Mutating a nanobody against a PadR N-terminal domain-containing protein

The target is the transcription regulator PadR N-terminal domain-containing protein from Terriglobia.

Target sequence, possibly a single domain: MTDPLKPADFHILLALLDHERHGYEIMKEVERESRNTVRLEVGTLYRILARLLDDSLLQEAGGDGRRRNYRLTAMGRRVVKAEAARLAGVVDRLRARKLLPHAEA

Starting nanobody, numbered sequentially along the chain: EVQLLESGGGLVQPGGSLRLSCAASGRISDFYVMAWFRQAPGKERELVSEIDFLGEINYADSVKGRFTISRDNSKNTLYLQMNSLKPEDTAVYYCNAIIQERGRTHNYWGQGTLVTVSS

A model of the two together, with the target as the first chain:
């Protein structure tokens, strides 16, 4: 059975889908996207970024040597897309079982 | 360690058909994404089609309606049925697999199989 992406990994990759970002921006975007259910300490963030770089899901994107920007690789985009499909399937099953909240009238 | 071995390439006339196979040394039902890429001489490798572990499929626009990706989990084999072949489809075709395991993402490539479409 394949492993899903870890929530932190997914949110980091998603934060870079359309933007190059440095670490602080990634941290803030992950908090926003996850509605604060994923909050990363700086040390944890950079350990994850190093792993995602090593796995070729991200690459460093230019910069002047003081701040590293990160960007999603083509491989990273394929991985985000596959995880999005997995999550969509979960949502569809929840909808079919009437477990999703309804908007209040 | 996963090994991918492509077969089924060859010389075919325009309008013809070929079926490519990619035999995997691991269980492909555990693969996060599998794909076919191709590389024509002097060009960059490009995505042709991919299928994820849920069976969601994508095709490059240039092959939609002509190519069909599929897999057989019991044989651990990925297929690409190529119909209505054009000279522009001439390339080395590569099997690709992405595996998510123990917090790591691994990317594997086959060695490629040559498809030549020529009269």
């Amino acid at each position: 059975m394949t492993d899903p992406l870890k929530p932190a990994d997914f949110h980091i990759l998603l934060a870079l889908l359309d933007h190059e970002r440095h670490g602080y921006e990634i941290m803030k975007e992950v908090e926003r996207e996850s509605r604060n259910t994923v909050r990363l300490e700086v040390g944890t963030l950079y350990r994850i970024l190093a792993r995602l770089l090593d796995d070729s899901l991200l690459q460093e994107a230019g910069g002047d040597g003081r701040r590293r920007n990160y960007r999603l690789t083509a491989m990273g985009r394929r991985v985000v897309k596959a995880e999005a499909a997995r999550l969509a399937g979960v949502v569809d099953r929840l909808r079919a079982r009437k477990l999703l909240p309804h908007a209040e009238a | 360690e996963v090994q991918l071995l492509e077969s089924g390439g060859g010389l075919v006339q325009p309008g013809g058909s070929l079926r490519l196979s990619c035999a995997a040394s691991g269980r492909i039902s555990d693969f996060y994404v599998m794909a076919w890429f191709r590389q024509a001489p002097g060009k960059e490798r490009e995505l042709v089609s991919e299928i994820d572990f849920l069976g969601e499929i994508n095709y490059a626009d240039s092959v939609k309606g002509r190519f069909t990706i599929s897999r057989d989990n019991s044989k651990n084999t990925l297929y690409l049925q190529m119909n209505s072949l054009k000279p522009e489809d001439t390339a080395v075709y590569y099997c690709n697999a992405i595996i998510q395991e123990r917090g790591r993402t691994h990317n594997y490539w086959g060695q490629g199989t040559l498809v030549t479409v020529s009269s």

All structures and binding outcomes here are computed predictions, not measurements.

Step 1. If we make Y32M+L54E in the starting nanobody, our first baseline, do we lose affinity?

Result: Yes, predicted affinity falls sharply. In the baseline, Y32 in CDR1 lies against the target's T2, V79, A82 and E83 and hydrogen-bonds to E83, while L54 in CDR2 rests on the target's R86. The variant cannot be placed reliably, so its contacts are unknown. Methionine lacks tyrosine's ring and hydroxyl, and glutamate puts a charge where a nonpolar group was, but the two effects cannot be separated.

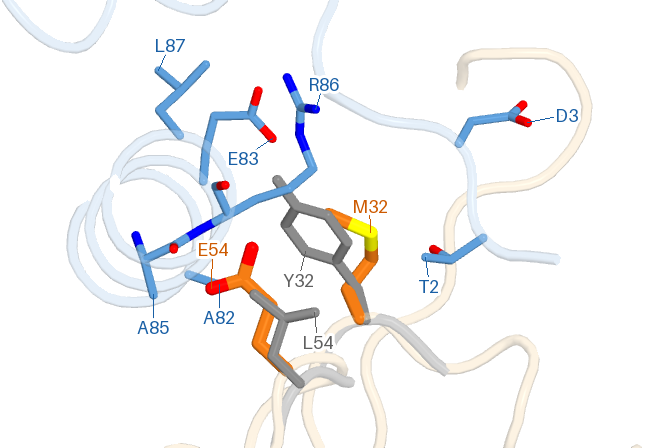
Y32M+L54E laid onto the baseline pose near the target's T2, A82, E83 and R86, with old side chains gray, new ones orange and target residues blue. Here and below, any dashes link polar atoms that lie close in one sampled model; some don't hold up in repeat predictions, and the text doesn't count them.

Step 2. In which direction does L54N shift affinity for the target?

Result: Downward; predicted affinity drops steeply. Again the model finds no dependable placement. Asparagine is close to leucine in size but polar, which suggests that the binder needs a nonpolar side chain here, perhaps to lie along the hydrocarbon stem of the target's R86. That would also fit the glutamate in step 1.

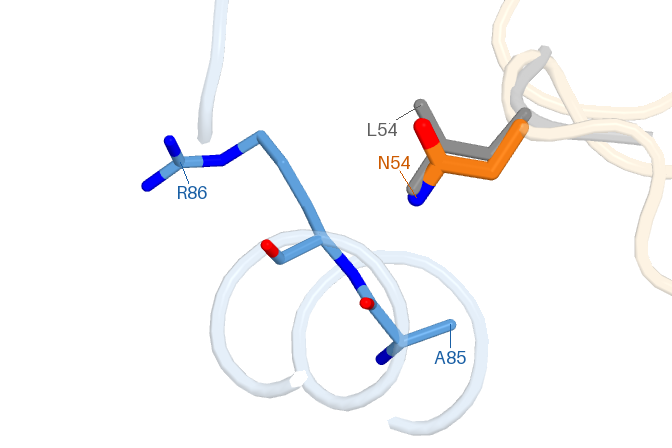
L54N laid onto the baseline pose beside the target's A85 and R86.

Step 3. Would F53L+Q100R leave the nanobody binding any differently from the baseline?

Result: Yes, it is predicted to bind more strongly. Q100 in CDR3 touches the target's D3 and pairs with it backbone to backbone. R100 keeps this and adds a salt bridge to D3, hydrogen bonds to T2 and to the backbone of D3 and P4, and contact with L5. The binder's G103 also gains a bond to D3, while its I98 loses the target's M75. In CDR2, L53 keeps phenylalanine's contact with the target's T2 but not with R86.

A long, positive side chain plausibly suits the acidic D3 and the backbone around it, though neither mutation is tested alone. Both carry forward into the new baseline.

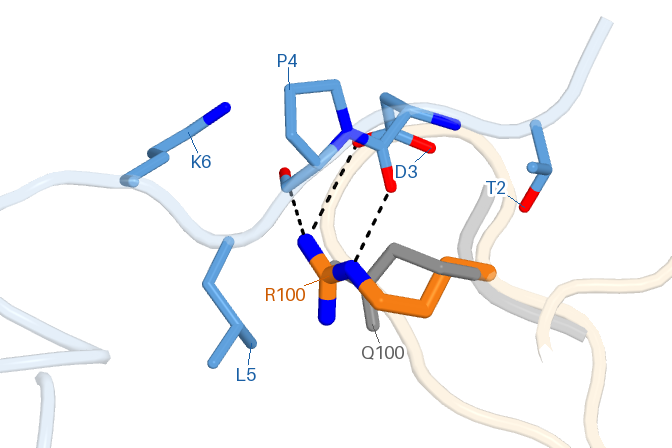
Q100R beside the target's T2, D3, P4 and L5.

Step 4. If we make D52Y+R100S, do we lose affinity?

Result: Yes, predicted affinity falls. In CDR2, D52 only grazes the target's A82 and A85, whereas Y52 settles against both and K81. S100 still hydrogen-bonds to the backbone of the target's D3 but gives up the salt bridge and the contacts with T2, P4 and L5. The binder's L54 also loses the target's R86, and G103 its bond to D3. The losses probably outweigh whatever the tyrosine adds.

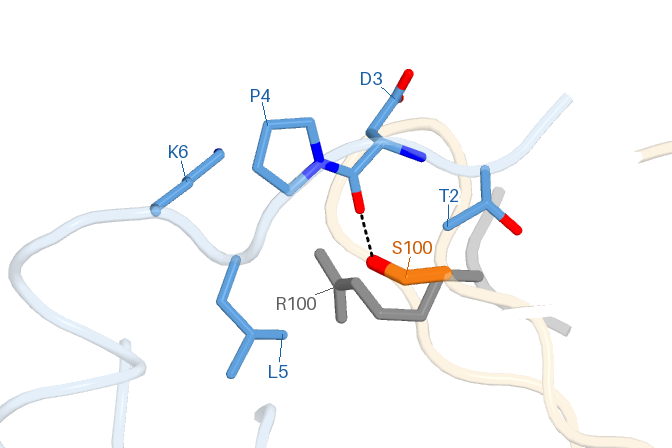
R100S beside the target's T2, D3, P4 and L5.

Step 5. Which way does N96W move affinity?

Result: Downward; affinity is expected to drop. N96 in CDR3 hydrogen-bonds to the target's R78. Tryptophan replaces that bond with packing against R78 and M75. The binder's I98 regains M75, but both I98 and the framework residue F37 lose R78. The large ring seems to disturb a well-fitted pocket around this arginine.

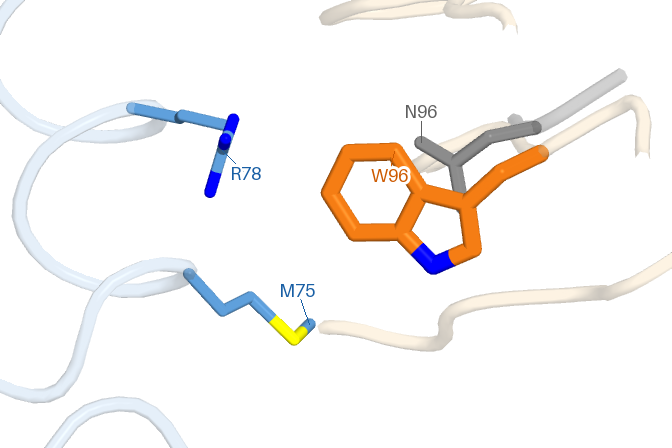
N96W beside the target's M75 and R78.

Step 6. Would R27L+Y32R change how the nanobody binds relative to the baseline?

Result: Yes, it is predicted to bind more weakly. Position 27 in CDR1 has no lasting target contact with either residue. R32 turns tyrosine's hydrogen bond with the target's E83 into a salt bridge, bonds to the backbone of A82 and touches T2. However, it leaves V79 and brings its positive charge close to the target's R86, and the binder's I98 loses R78. Repulsion and poorer packing may be responsible, although the pair leaves the cause open.

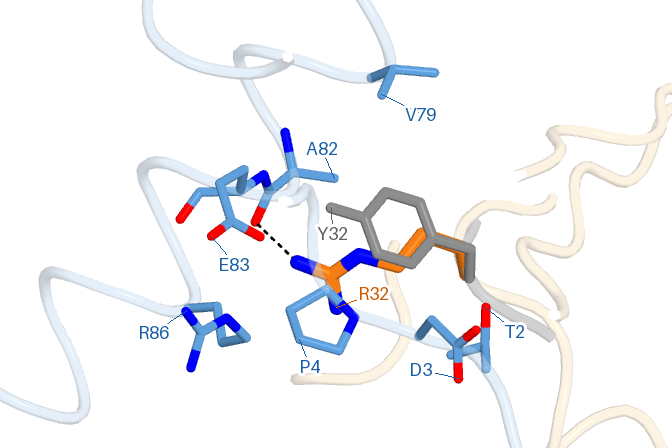
Y32R among the target's T2, V79, A82, E83 and R86.

Step 7. If we make D52F, do we lose affinity?

Result: No, we gain it, according to the prediction. Where aspartate hardly reaches the target, phenylalanine covers K81, A82 and A85. The binder's V33 now meets A82 as well, and its Y32 adds a hydrogen bond to the backbone of E83.

The two alanines leave a fairly flat, nonpolar patch on the target's helix, which probably suits a ring better than a short acid. Tyrosine reaches the same residues in step 4, where R100S may mask a benefit. D52F joins F53L and Q100R in the baseline.

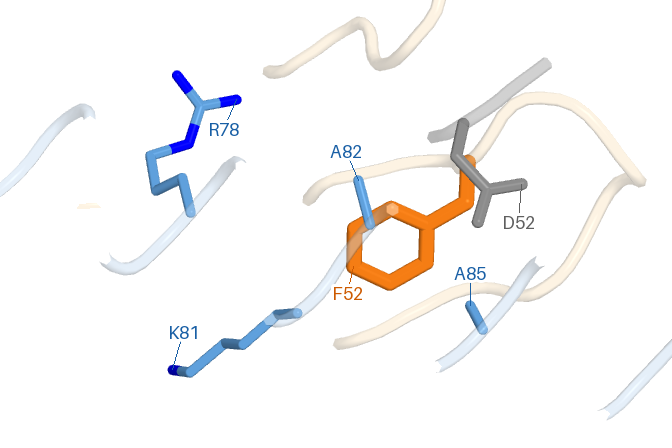
D52F against the target's K81, A82 and A85.

Step 8. In which direction does F52Q+N107W shift affinity?

Result: Downward, and by a large predicted margin. Q52 keeps only A82 of the ring's target contacts, and the binder's V33 loses A82. In CDR3, N107 rests on the target's M75, and W107 extends this to D55 and S56. The binder's E56 also gains A85, and R100 a backbone bond to D3. Uncovering the alanine patch is a likely cost, given step 7, but the tryptophan may contribute too.

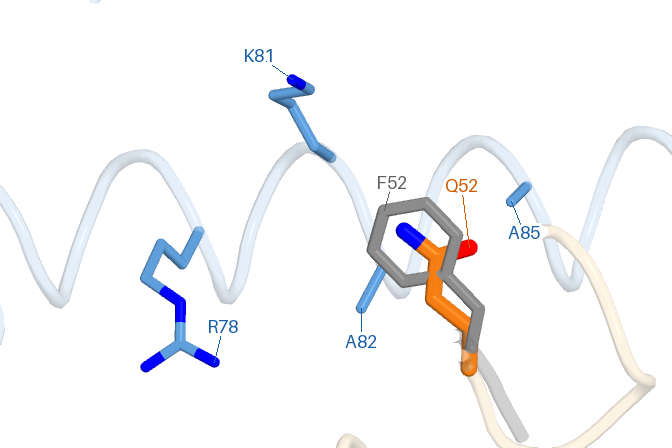
F52Q beside the target's K81, A82 and A85.

Step 9. Would Y32R on its own leave the nanobody binding any differently from the baseline?

Result: Yes, far more weakly in the model. Arginine again forms a salt bridge with the target's E83, and it bonds to the backbone of D3. It also again sits near the like charge of R86, and it gives up tyrosine's packing against V79 and E83 and the bond to the E83 backbone. The binder's V33 loses A82.

This time the loss belongs to Y32R alone. A neutral ring with a hydroxyl appears to serve this mixed surface better than a charge that attracts one neighbor and repels another.

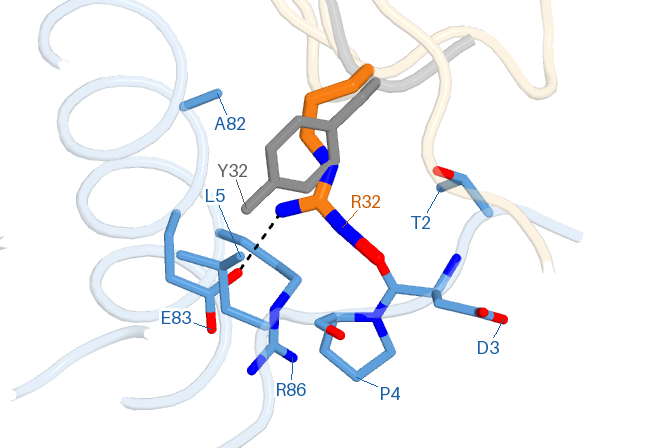
Y32R among the target's D3, A82, E83 and R86.

Step 10. If we make R102S+H106Y, do we lose affinity?

Result: No, predicted affinity is about the same, and the baseline stays. Both positions are in CDR3. R102 bonds to the target's D3 through its backbone, while S102 only brushes D3. Histidine and tyrosine at 106 both just skim the target's M75. Neither side chain seems to do much at the interface.

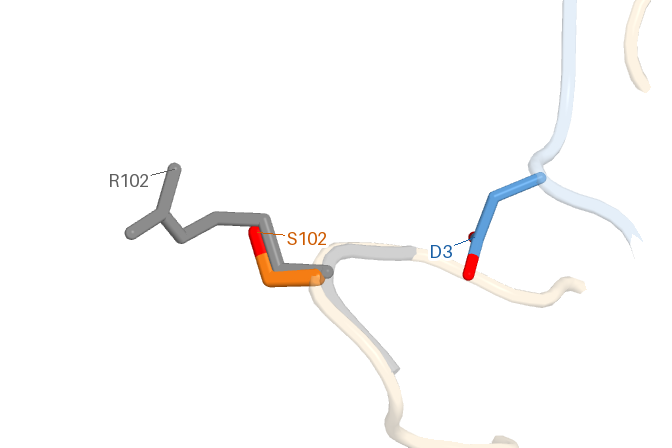
R102S near the target's D3.

Step 11. Which way does R104Y move affinity?

Result: Downward; affinity likely drops. R104 in CDR3 lies against the target's R51 and D55 and forms salt bridges with its D54 and D55. Tyrosine preserves the packing but cannot form the salt bridges. New contacts from the binder's L54 to the target's G89 and from R100 to the D3 backbone do not compensate. This acidic spot appears to call for a positive charge.

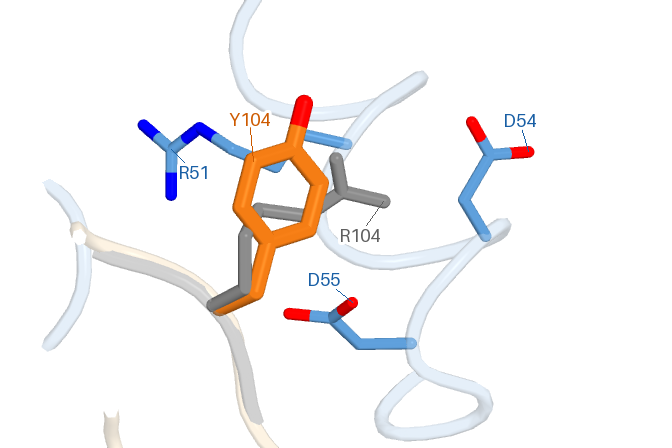
R104Y beside the target's R51, D54 and D55.

Step 12. Would D30K change how the nanobody binds relative to the baseline?

Result: No, predicted binding is essentially the same, so the mutation is not adopted. D30 in CDR1 touches the target's M1 and hydrogen-bonds to its backbone, while K30 only grazes M1 and T2. Chain ends are often mobile, which may be why this contact counts for little.

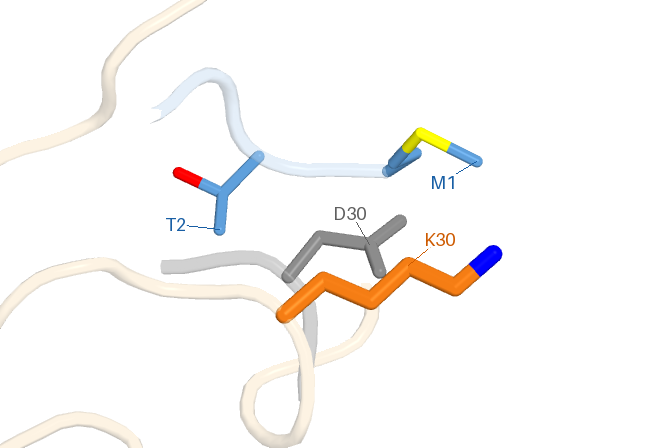
D30K near the target's M1 and T2.

Step 13. If we make I99V+H106Y, do we lose affinity?

Result: No, affinity is expected to hold, and the baseline stays. Position 99 in CDR3 has no stable target contact before or after, and 106 remains at the fringe of the target's M75. The binder's V33, R102 and T105 lose contacts with A82, D3 and M75 respectively, yet these losses do not show in the outcome.

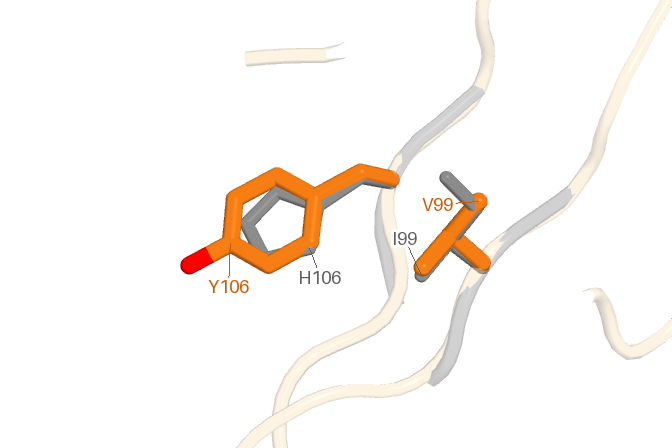
H106Y and I99V, with no target residue close enough to be drawn.

Step 14. In which direction does R102H shift affinity?

Result: Neither direction; affinity is likely unchanged, and R102 stays. Histidine keeps the hydrogen bond to the target's D3, which comes from the binder's backbone. Together with the serine in step 10, this suggests that the side chain at 102 matters little.

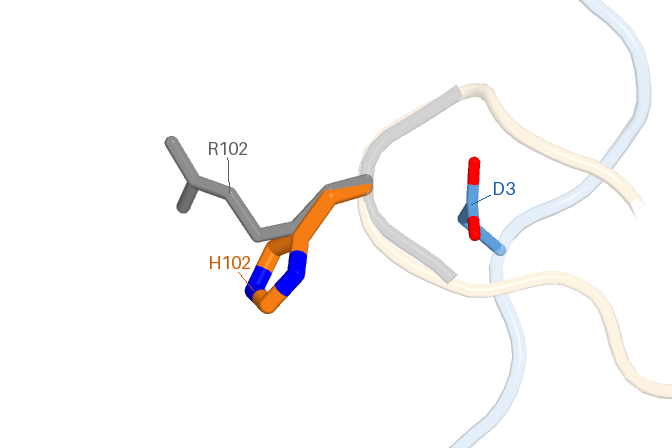
R102H near the target's D3.

Step 15. Would I98F leave the nanobody binding any differently from the baseline?

Result: Yes, it is predicted to bind much more weakly. I98 in CDR3 sits against the target's R78 and V79. Phenylalanine keeps both and adds M75, and the binder's R100 gains a backbone bond to D3, but its Y32 loses V79. The contacts do not explain so large a drop. One possibility is that the ring crowds a space that fits isoleucine.

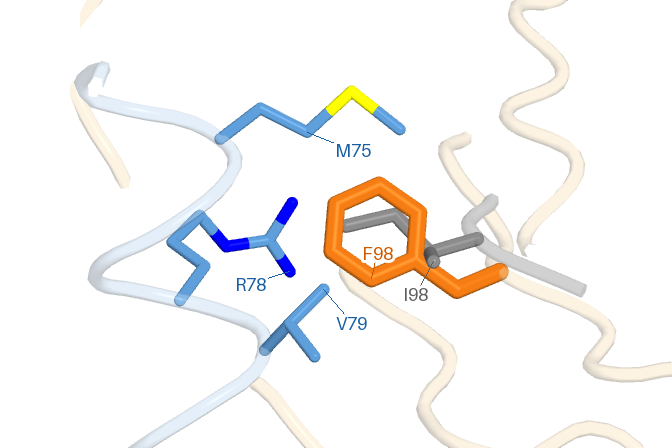
I98F against the target's M75, R78 and V79.

Step 16. If we make I99V+E101R, do we lose affinity?

Result: No, modelled affinity is roughly unchanged, and neither mutation is kept. V99 again makes no lasting target contact. E101 in CDR3 bonds to the target's D3 through its backbone, whereas R101 makes only glancing contact. No salt bridge forms, so simply placing a positive charge near D3 does not seem to be enough.

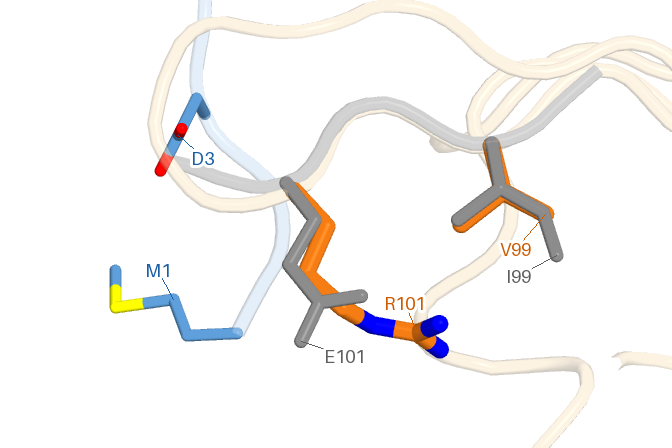
E101R and I99V, shown with the target's M1 and D3.

Step 17. Which way does R100P move affinity?

Result: Downward; predicted affinity drops steeply. Proline rests against the target's D3 and P4 but loses arginine's salt bridge and its hydrogen bonds to T2, D3 and P4. The binder's D30 lets go of M1, and its Y32 trades the bond to the E83 backbone for contacts with L5. Proline has no charge or backbone NH and restricts the loop's shape, so it probably cannot hold the target's N-terminus as arginine does.

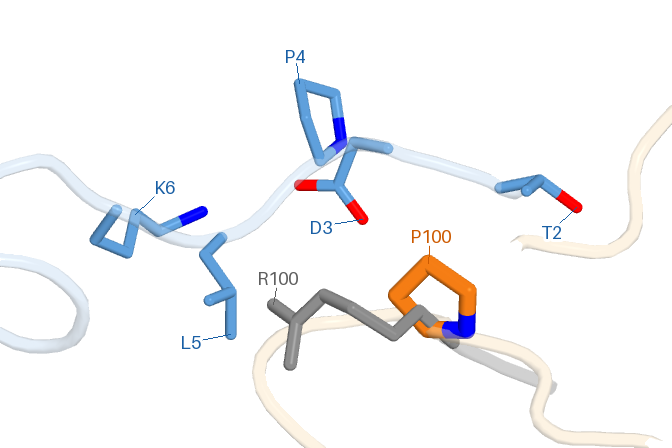
R100P beside the target's T2, D3, P4 and L5.

The best design overall is the baseline from step 7, carrying D52F+F53L+Q100R. It is predicted to bind far more strongly than the starting nanobody, with a confidently modelled interface.

Final sequence: EVQLLESGGGLVQPGGSLRLSCAASGRISDFYVMAWFRQAPGKERELVSEIFLLGEINYADSVKGRFTISRDNSKNTLYLQMNSLKPEDTAVYYCNAIIRERGRTHNYWGQGTLVTVSS

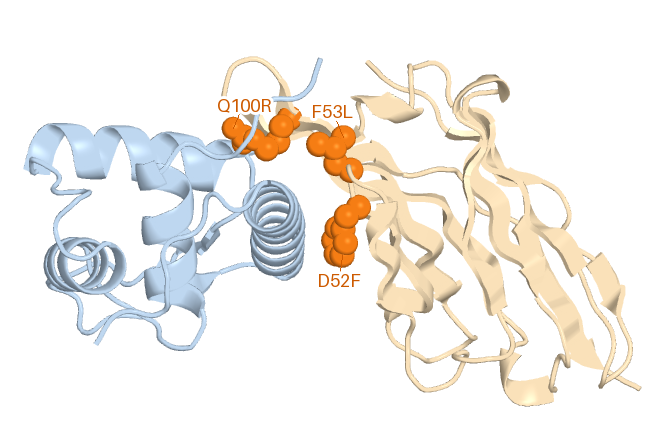
The whole final complex, with the target pale blue, the nanobody pale orange and the side chains that differ from the start as orange spheres.

Along the target's helix from M75 to R86, the predictions favor close, largely nonpolar contact. The binder does best with phenylalanine at 52 over the alanine patch, leucine at 54 against R86, and tyrosine at 32 to cover V79 and A82 and bond to E83. The target's R78 is held by the binder's F37, N96 and I98 and a salt bridge from E50, although F37 and E50 are never varied.

At the target's acidic sites, the predictions favor arginine: binder position 100 for D3 and the N-terminal loop, and 104 for D54 and D55. Binder positions 30, 99, 101, 102 and 106 tolerate the substitutions tried without a predicted gain.

The predictions argue against large rings at binder positions 96 and 98, a polar residue at 54, arginine at 32 beside the target's R86, and giving up the ring at 52 or the arginines at 100 and 104.